One arginine on a strand of the bacterial DNA-binding protein HU-beta faced three acidic side chains of an 88-residue minibinder at once. It belonged to a basic stretch of the target, beside a hydrophobic patch rich in phenylalanine.

The HU-beta target: MNKTDLAQSLAKKFELPVSKSNEVINHILELMTKALVKNDTIQLVGFGSFSVKKRKPREGRNPRSGEIIKIPARKAIGFSVGKALKDAINKK

The starting binder: GEEEVRERALGFLRGLAEEYPSFPREKIPVHAEEVVNLKRMKDNDPLFPFLLPMFINILLVEMGLDAKTPEGAEVMDELEDELELIIQ

Folding the sequences together gives this model.
């Protein structure tokens, strides 16, 4: 599922033009990005939270060659799943 | 192309199922298609930076691990690195 799929689903659900649904989604993503750039946490009750994490330098393994490569320290976006979503994922 | 990404994703996911008995083998095809979707989105779709960590957390949960533990956090970082190599 990508942004276009999300916009089409939103437009259908709320009887909106697809262009308006894209605008809403783009703005939500803009707000989320701005918050993360400021090192704020995005908490979505019942779903989960997004935050910026620092990843320490470490060694990885190239899956094609098996070669050990050095991966530099960097920032990344982390996600912590909320209980309701975690329970939904584990339903069989 | 996408076929190569799919085959590498299948190999990666089968490895998880071999190492982690709780990992649902029946979901491997759906997860492999999600890796292909992530490849398509990379560098093109502003949703990608959020979907990648969500997908990794889902895999971690299905492996029976918790991202809030030191062990889960380390495995999560390893999953991210491996997936980034697959979809690069």
């Amino acid at each position: 599922m990508n942004k276009t799929d999300l916009a089409q689903s939103l437009a259908k659900k709320f009887e909106l033009p697809v262009s308006k649904s894209n605008e809403v989604i783009n703005h939500i993503l803009e707000l989320m990005t701005k918050a993360l750039v400021k090192n704020d946490t995005i908490q979505l009750v019942g779903f989960g939270s997004f935050s910026v994490k620092k990843r320490k330098p470490r060694e990885g393994r190239n899956p094609r060659s098996g070669e050990i490569i050095k991966i530099p320290a960097r920032k990344a976006i982390g996600f912590s799943v909320g209980k309701a979503l975690k329970d939904a994922i584990n339903k069989k | 192309g996408e076929e190569e990404v799919r085959e590498r994703a299948l190999g990666f996911l089968r490895g998880l199922a071999e190492e982690y008995p709780s990992f649902p083998r029946e979901k491997i095809p759906v997860h492999a298609e999600e890796v292909v979707n992530l490849k398509r989105m990379k560098d093109n779709d502003p949703l990608f930076p959020f979907l990648l960590p969500m997908f990794i957390n889902i895999l971690l949960v299905e492996m029976g691990l918790d991202a809030k533990t030191p062990e889960g956090a380390e495995v999560m970082d390893e999953l991210e690195d491996e997936l980034e190599l697959i979809i690069q």

The binder's helix 4 met that arginine, R55, while helix 3 covered the hydrophobic patch and the preceding loop lay against the target's N-terminus. All structures and outcomes here were computed, not measured. Each round mutated the current lead, initially the starting binder, and was compared with it.

## Round 1: D45Q

The binder's loop residue D45 rested against target K3 and hydrogen-bonded to its backbone. In the D45Q variant, the predicted hold on the target was far weaker. Glutamine only grazed target N2 and K3, suggesting that the backbone bond needed aspartate's short reach or its charge.

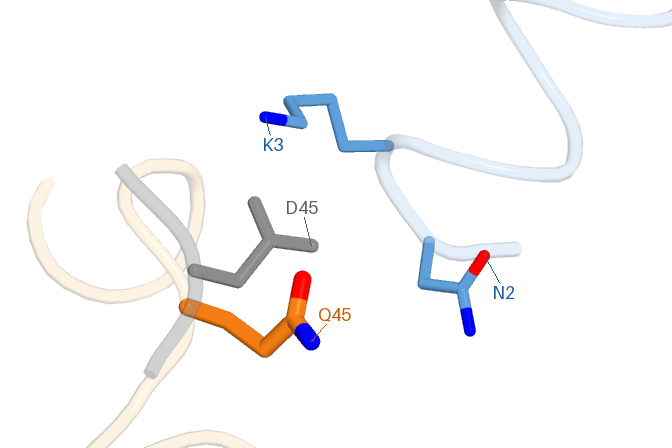
D45Q beside target N2 and K3, with the old side chain gray, the new one orange and target residues blue. In every panel, a dashed line is a polar contact in that particular model; the text counts only contacts that most of the models share.

## Round 2: N57D

On helix 3, N57 touched target F79 and V81 and hydrogen-bonded to the F79 backbone. Once N57D was in the sequence, predicted affinity was lower. Aspartate kept both neighbors and bonded to the V81 backbone instead, but a charge was probably costly in such oily surroundings.

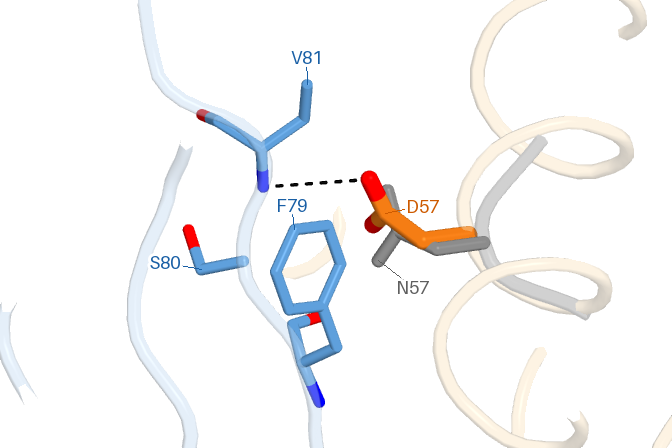
N57D with target F79, S80 and V81.

## Round 3: D77N

D77, on helix 4, formed salt bridges with target K53 and R55, plus a backbone hydrogen bond to R55. D77N was roughly neutral for predicted binding, and the lead stayed. Asparagine kept the backbone bond and added another hydrogen bond to R55, perhaps offsetting the lost bridges.

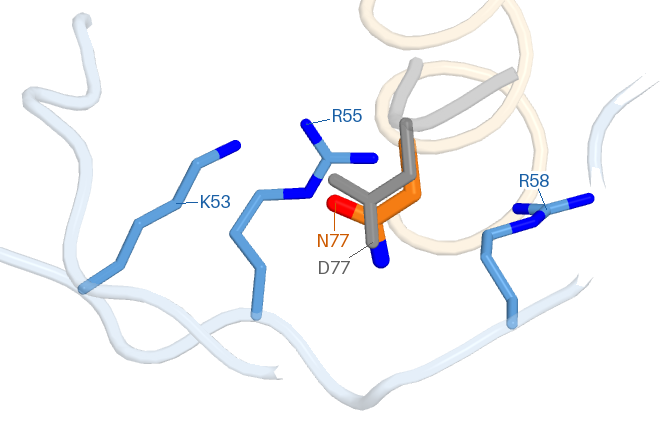
D77N with target K53, R55 and R58.

## Round 4: D45E/L47K/D77N

Binder D45 and L47 both touched target K3, L47 also met N2, and D77 bridged K53 and R55. This variant's modelled hold was far weaker. No reliable pose emerged, so its contacts could not be read. Since D77N alone was tolerated, suspicion fell on the loop mutations.

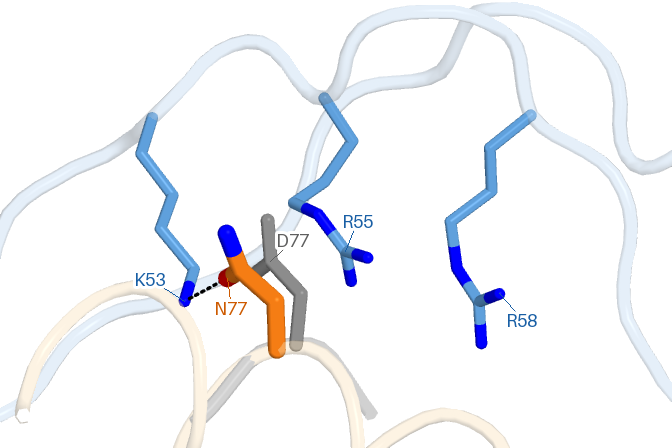
D77N, from the triple mutant, with target K53, R55 and R58.

## Round 5: E4P/R8W/D45F

On helix 1, E4 grazed target R64, while R8 touched P63 and the like-charged R64. Loop residue D45 held the target's K3 backbone. With all three replaced, expected affinity fell sharply. Tryptophan still met P63, but neither P4 nor F45 found a steady partner. Losing the K3 bond may have contributed, as may putting proline in a helix.

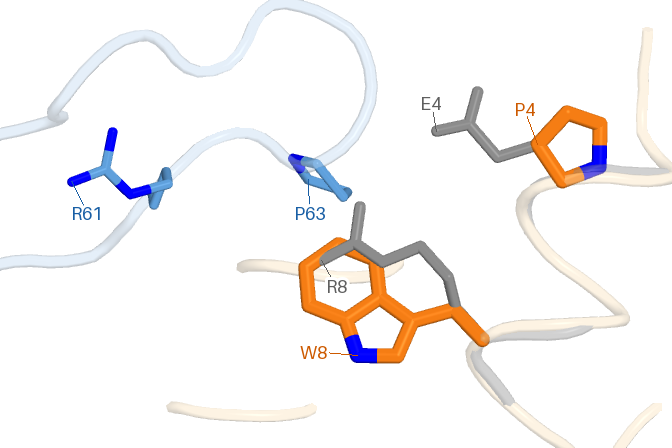
R8W and E4P near target R61 and P63, with the old binder overlaid on the new pose.

## Round 6: K27E/L47Y/L85R

Binder K27 brushed target I89, L47 sat against N2 and K3, and L85 touched P63. The combination was a large predicted loss. Tyrosine met target K3 and L29, E27 had no steady contact, and R85 skimmed R61. Binder D66 gained a salt bridge to target K86, but D45 lost its backbone bond, hinting that the bulkier tyrosine displaced the loop.

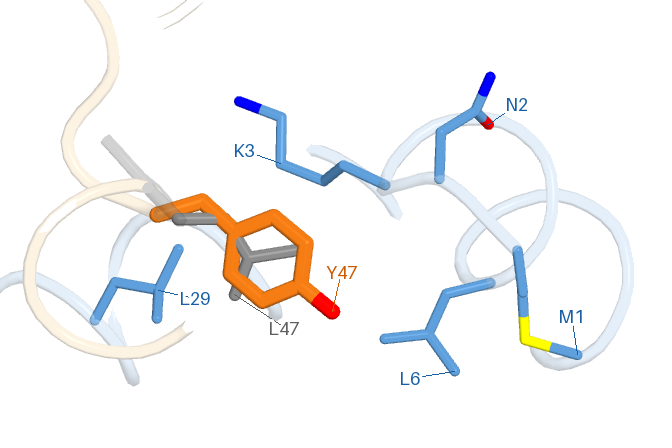
L47Y with target M1, N2, K3, L6 and L29.

## Round 7: E78D

E78, on helix 4, barely reached target R58. In the E78D variant, the computed hold was essentially unchanged, and the mutation was not kept. Aspartate formed a salt bridge with R58, which may have added little because binder D81 already paired with that arginine.

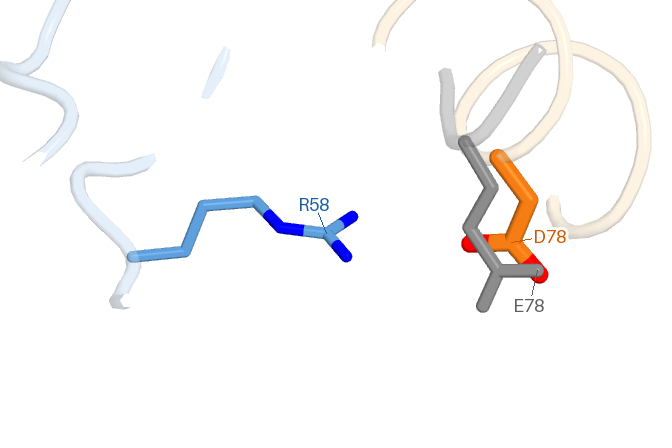
E78D beside target R58.

## Round 8: P46I

The binder's loop proline, P46, nestled against target K3 and L29. With P46I in place, predicted affinity dropped. Isoleucine kept L29 but lost K3. Proline's rigid ring probably helped shape the loop to fit both.

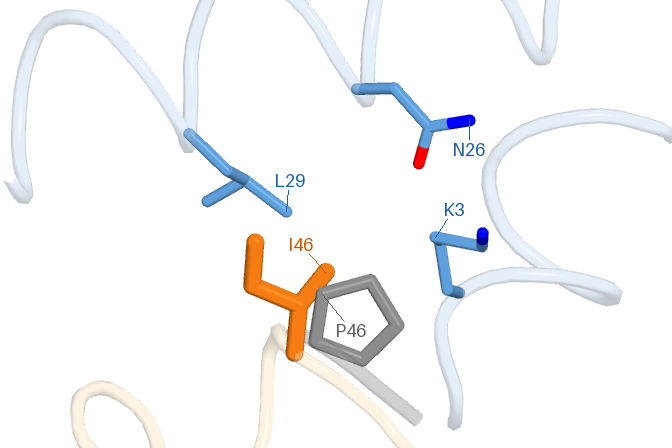
P46I with target K3, N26 and L29.

## Round 9: E62F

E62, on helix 3, made only glancing contact with target I89. E62F was a predicted gain for binding and became the current lead. Phenylalanine merely brushed I89 and N90, so contacts explained little, though a nonpolar ring plausibly suited the isoleucine better than a charge.

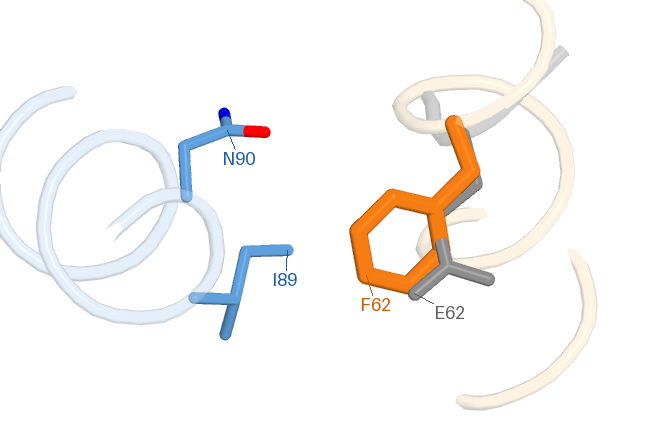
E62F with target I89 and N90.

## Round 10: N57G/M76A/L85A

In the current lead, N57 hydrogen-bonded to the backbone at target F79 and V81, M76 grazed F79, and L85 had no steady partner. The triple mutant's predicted hold was stronger, and it became the lead.

The new residues made little or no contact themselves. However, binder V61 now pressed against target V81, F62 against I89, and K68 against S80. Smaller side chains may have let the surfaces settle closer, though no single mutation could be credited.

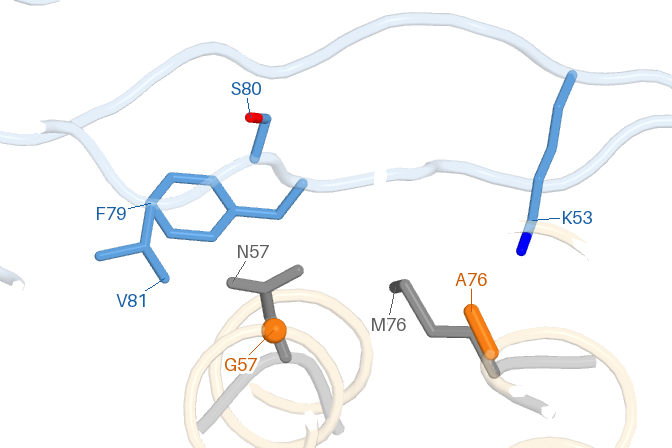
N57G and M76A with target K53, F79, S80 and V81.

## Round 11: E80W

On helix 4, E80 formed salt bridges with target K53 and R55. Once E80W was introduced, modelled affinity was lower. Tryptophan lay against target R55 and A76, and binder E84 picked up a bridge to R55. These apparently could not replace a well-placed acid.

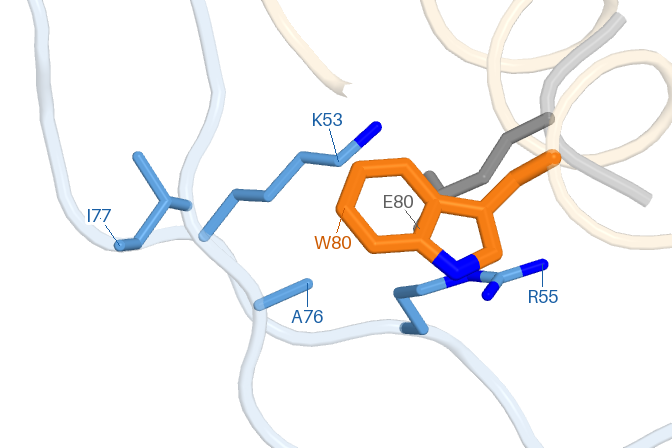
E80W with target K53, R55, A76 and I77.

## Round 12: L51F

L51, on helix 3, lightly touched target M1. L51F was about neutral in the prediction and was not carried forward. Phenylalanine came no closer to a firm contact, so its extra bulk seemed to go unused.

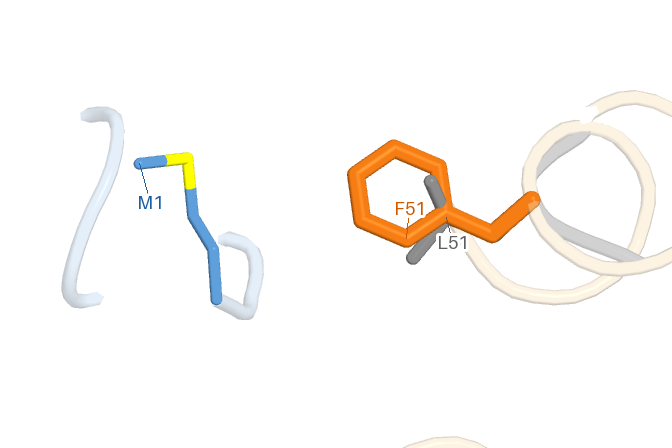
L51F beside target M1.

## Round 13: N37D/P49D/D81Y

Binder N37 hydrogen-bonded to the target's M1 backbone, P49 skimmed I77, and D81 bridged R55, R58 and R74. This variant's predicted hold was much weaker. D37 lost its partner, D49 still only skimmed I77, and tyrosine lay against target R58 and I71. Removing the acid from the arginine cluster was a likely cost, although the mutations were not tested separately.

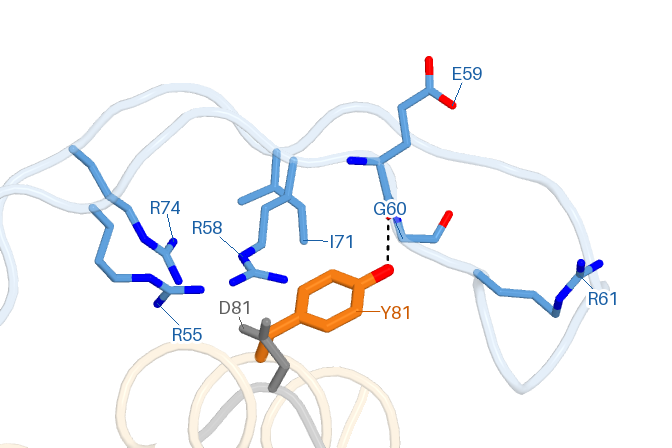
D81Y with target R55, R58, E59, G60, R61, I71 and R74.

## Round 14: M41D/D45H/K68L

Binder M41 touched target N2, D45 bonded to the K3 backbone, and K68 rested on S80. With these three mutations, expected affinity declined. Leucine retained S80, but D41 and H45 made no steady contact, and binder N37 and L47 let go of target M1 and N2. The grip on the N-terminus appeared to have loosened.

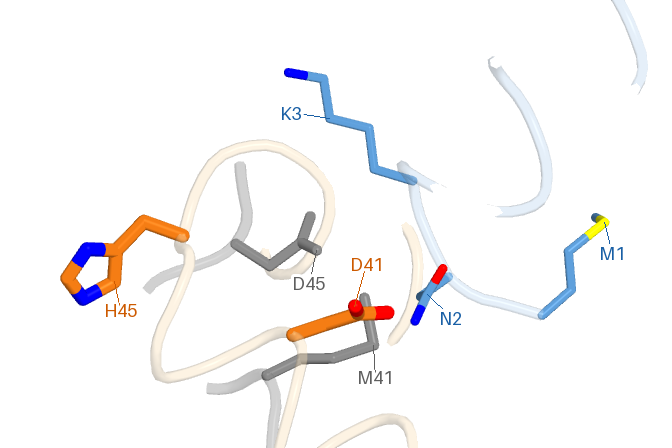
D45H and M41D with target M1, N2 and K3.

## Round 15: A67L

The binder's loop residue A67 sat against target S80. A67L made little difference to predicted binding, leaving the lead in place. Leucine spread across target G78, F79 and S80, but binder K68 lost its contact with S80, possibly an even trade.

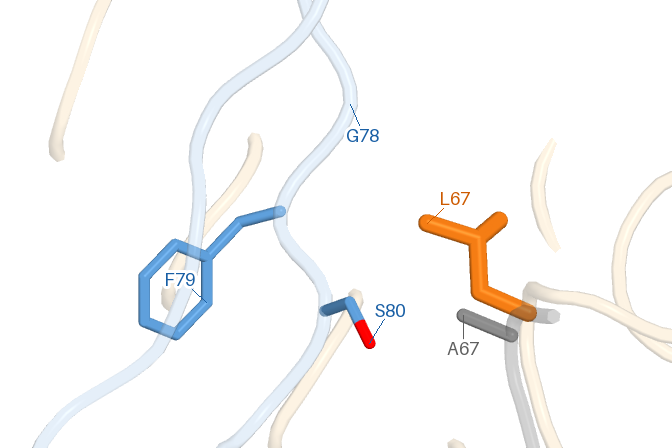
A67L with target G78, F79 and S80.

## Round 16: E34M/P46V/D81P

Binder E34 grazed target M1, P46 touched K3 and L29, and D81 paired with R55, R58 and R74. In this variant, the computed hold was weaker. M34 had no steady partner, valine kept only L29, and proline touched R58 without any salt bridge. The lost K3 contact echoed P46I, while proline may also have strained helix 4.

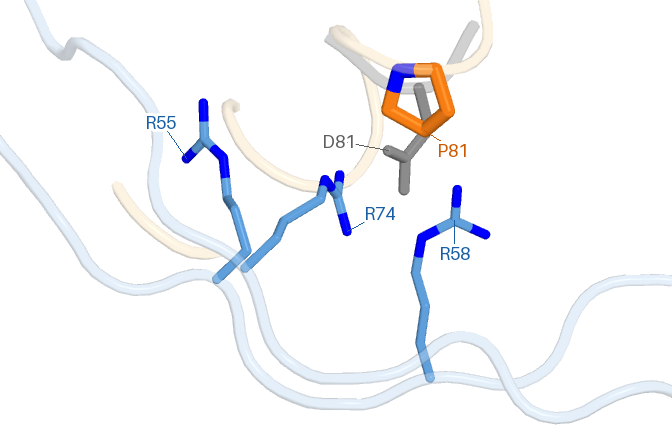
D81P with target R55, R58 and R74.

## What HU-beta wants from a binder

The best design came from round 10 and carried N57G/E62F/M76A/L85A. It was predicted to bind far better than the start, with a confidently modelled interface.

Its sequence: GEEEVRERALGFLRGLAEEYPSFPREKIPVHAEEVVNLKRMKDNDPLFPFLLPMFIGILLVFMGLDAKTPEGAEVADELEDELEAIIQ

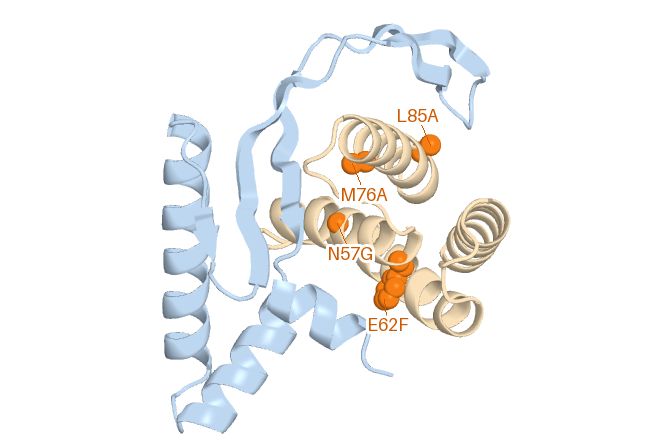
The final complex, with the target pale blue, the binder pale orange and the side chains changed from the start as orange spheres.

The predictions favored a nonpolar face on helix 3. Binder F50 and M54, never varied, covered the target's L29, M32, L36, F47, F50 and F79, while I58, V61 and F62 gathered around target I89. Phenylalanine beat glutamate at binder position 62. At 57, aspartate was unfavorable, whereas glycine worked in the company of alanines at 76 and 85.

At the target's N-terminus, the models preferred the binder's original D45, P46 and L47, with a short acid bonding to the K3 backbone and a rigid proline beside it. Every variant that altered this loop fared worse, though only D45Q and P46I were tested alone.

Facing target K53, R55, R58 and R74, the predictions favored acids at binder position 80 and, less certainly, 81, while 77 tolerated a neutral amide. They argued against swapping those two acids for rings, disturbing the loop or placing charge against the hydrophobic patch.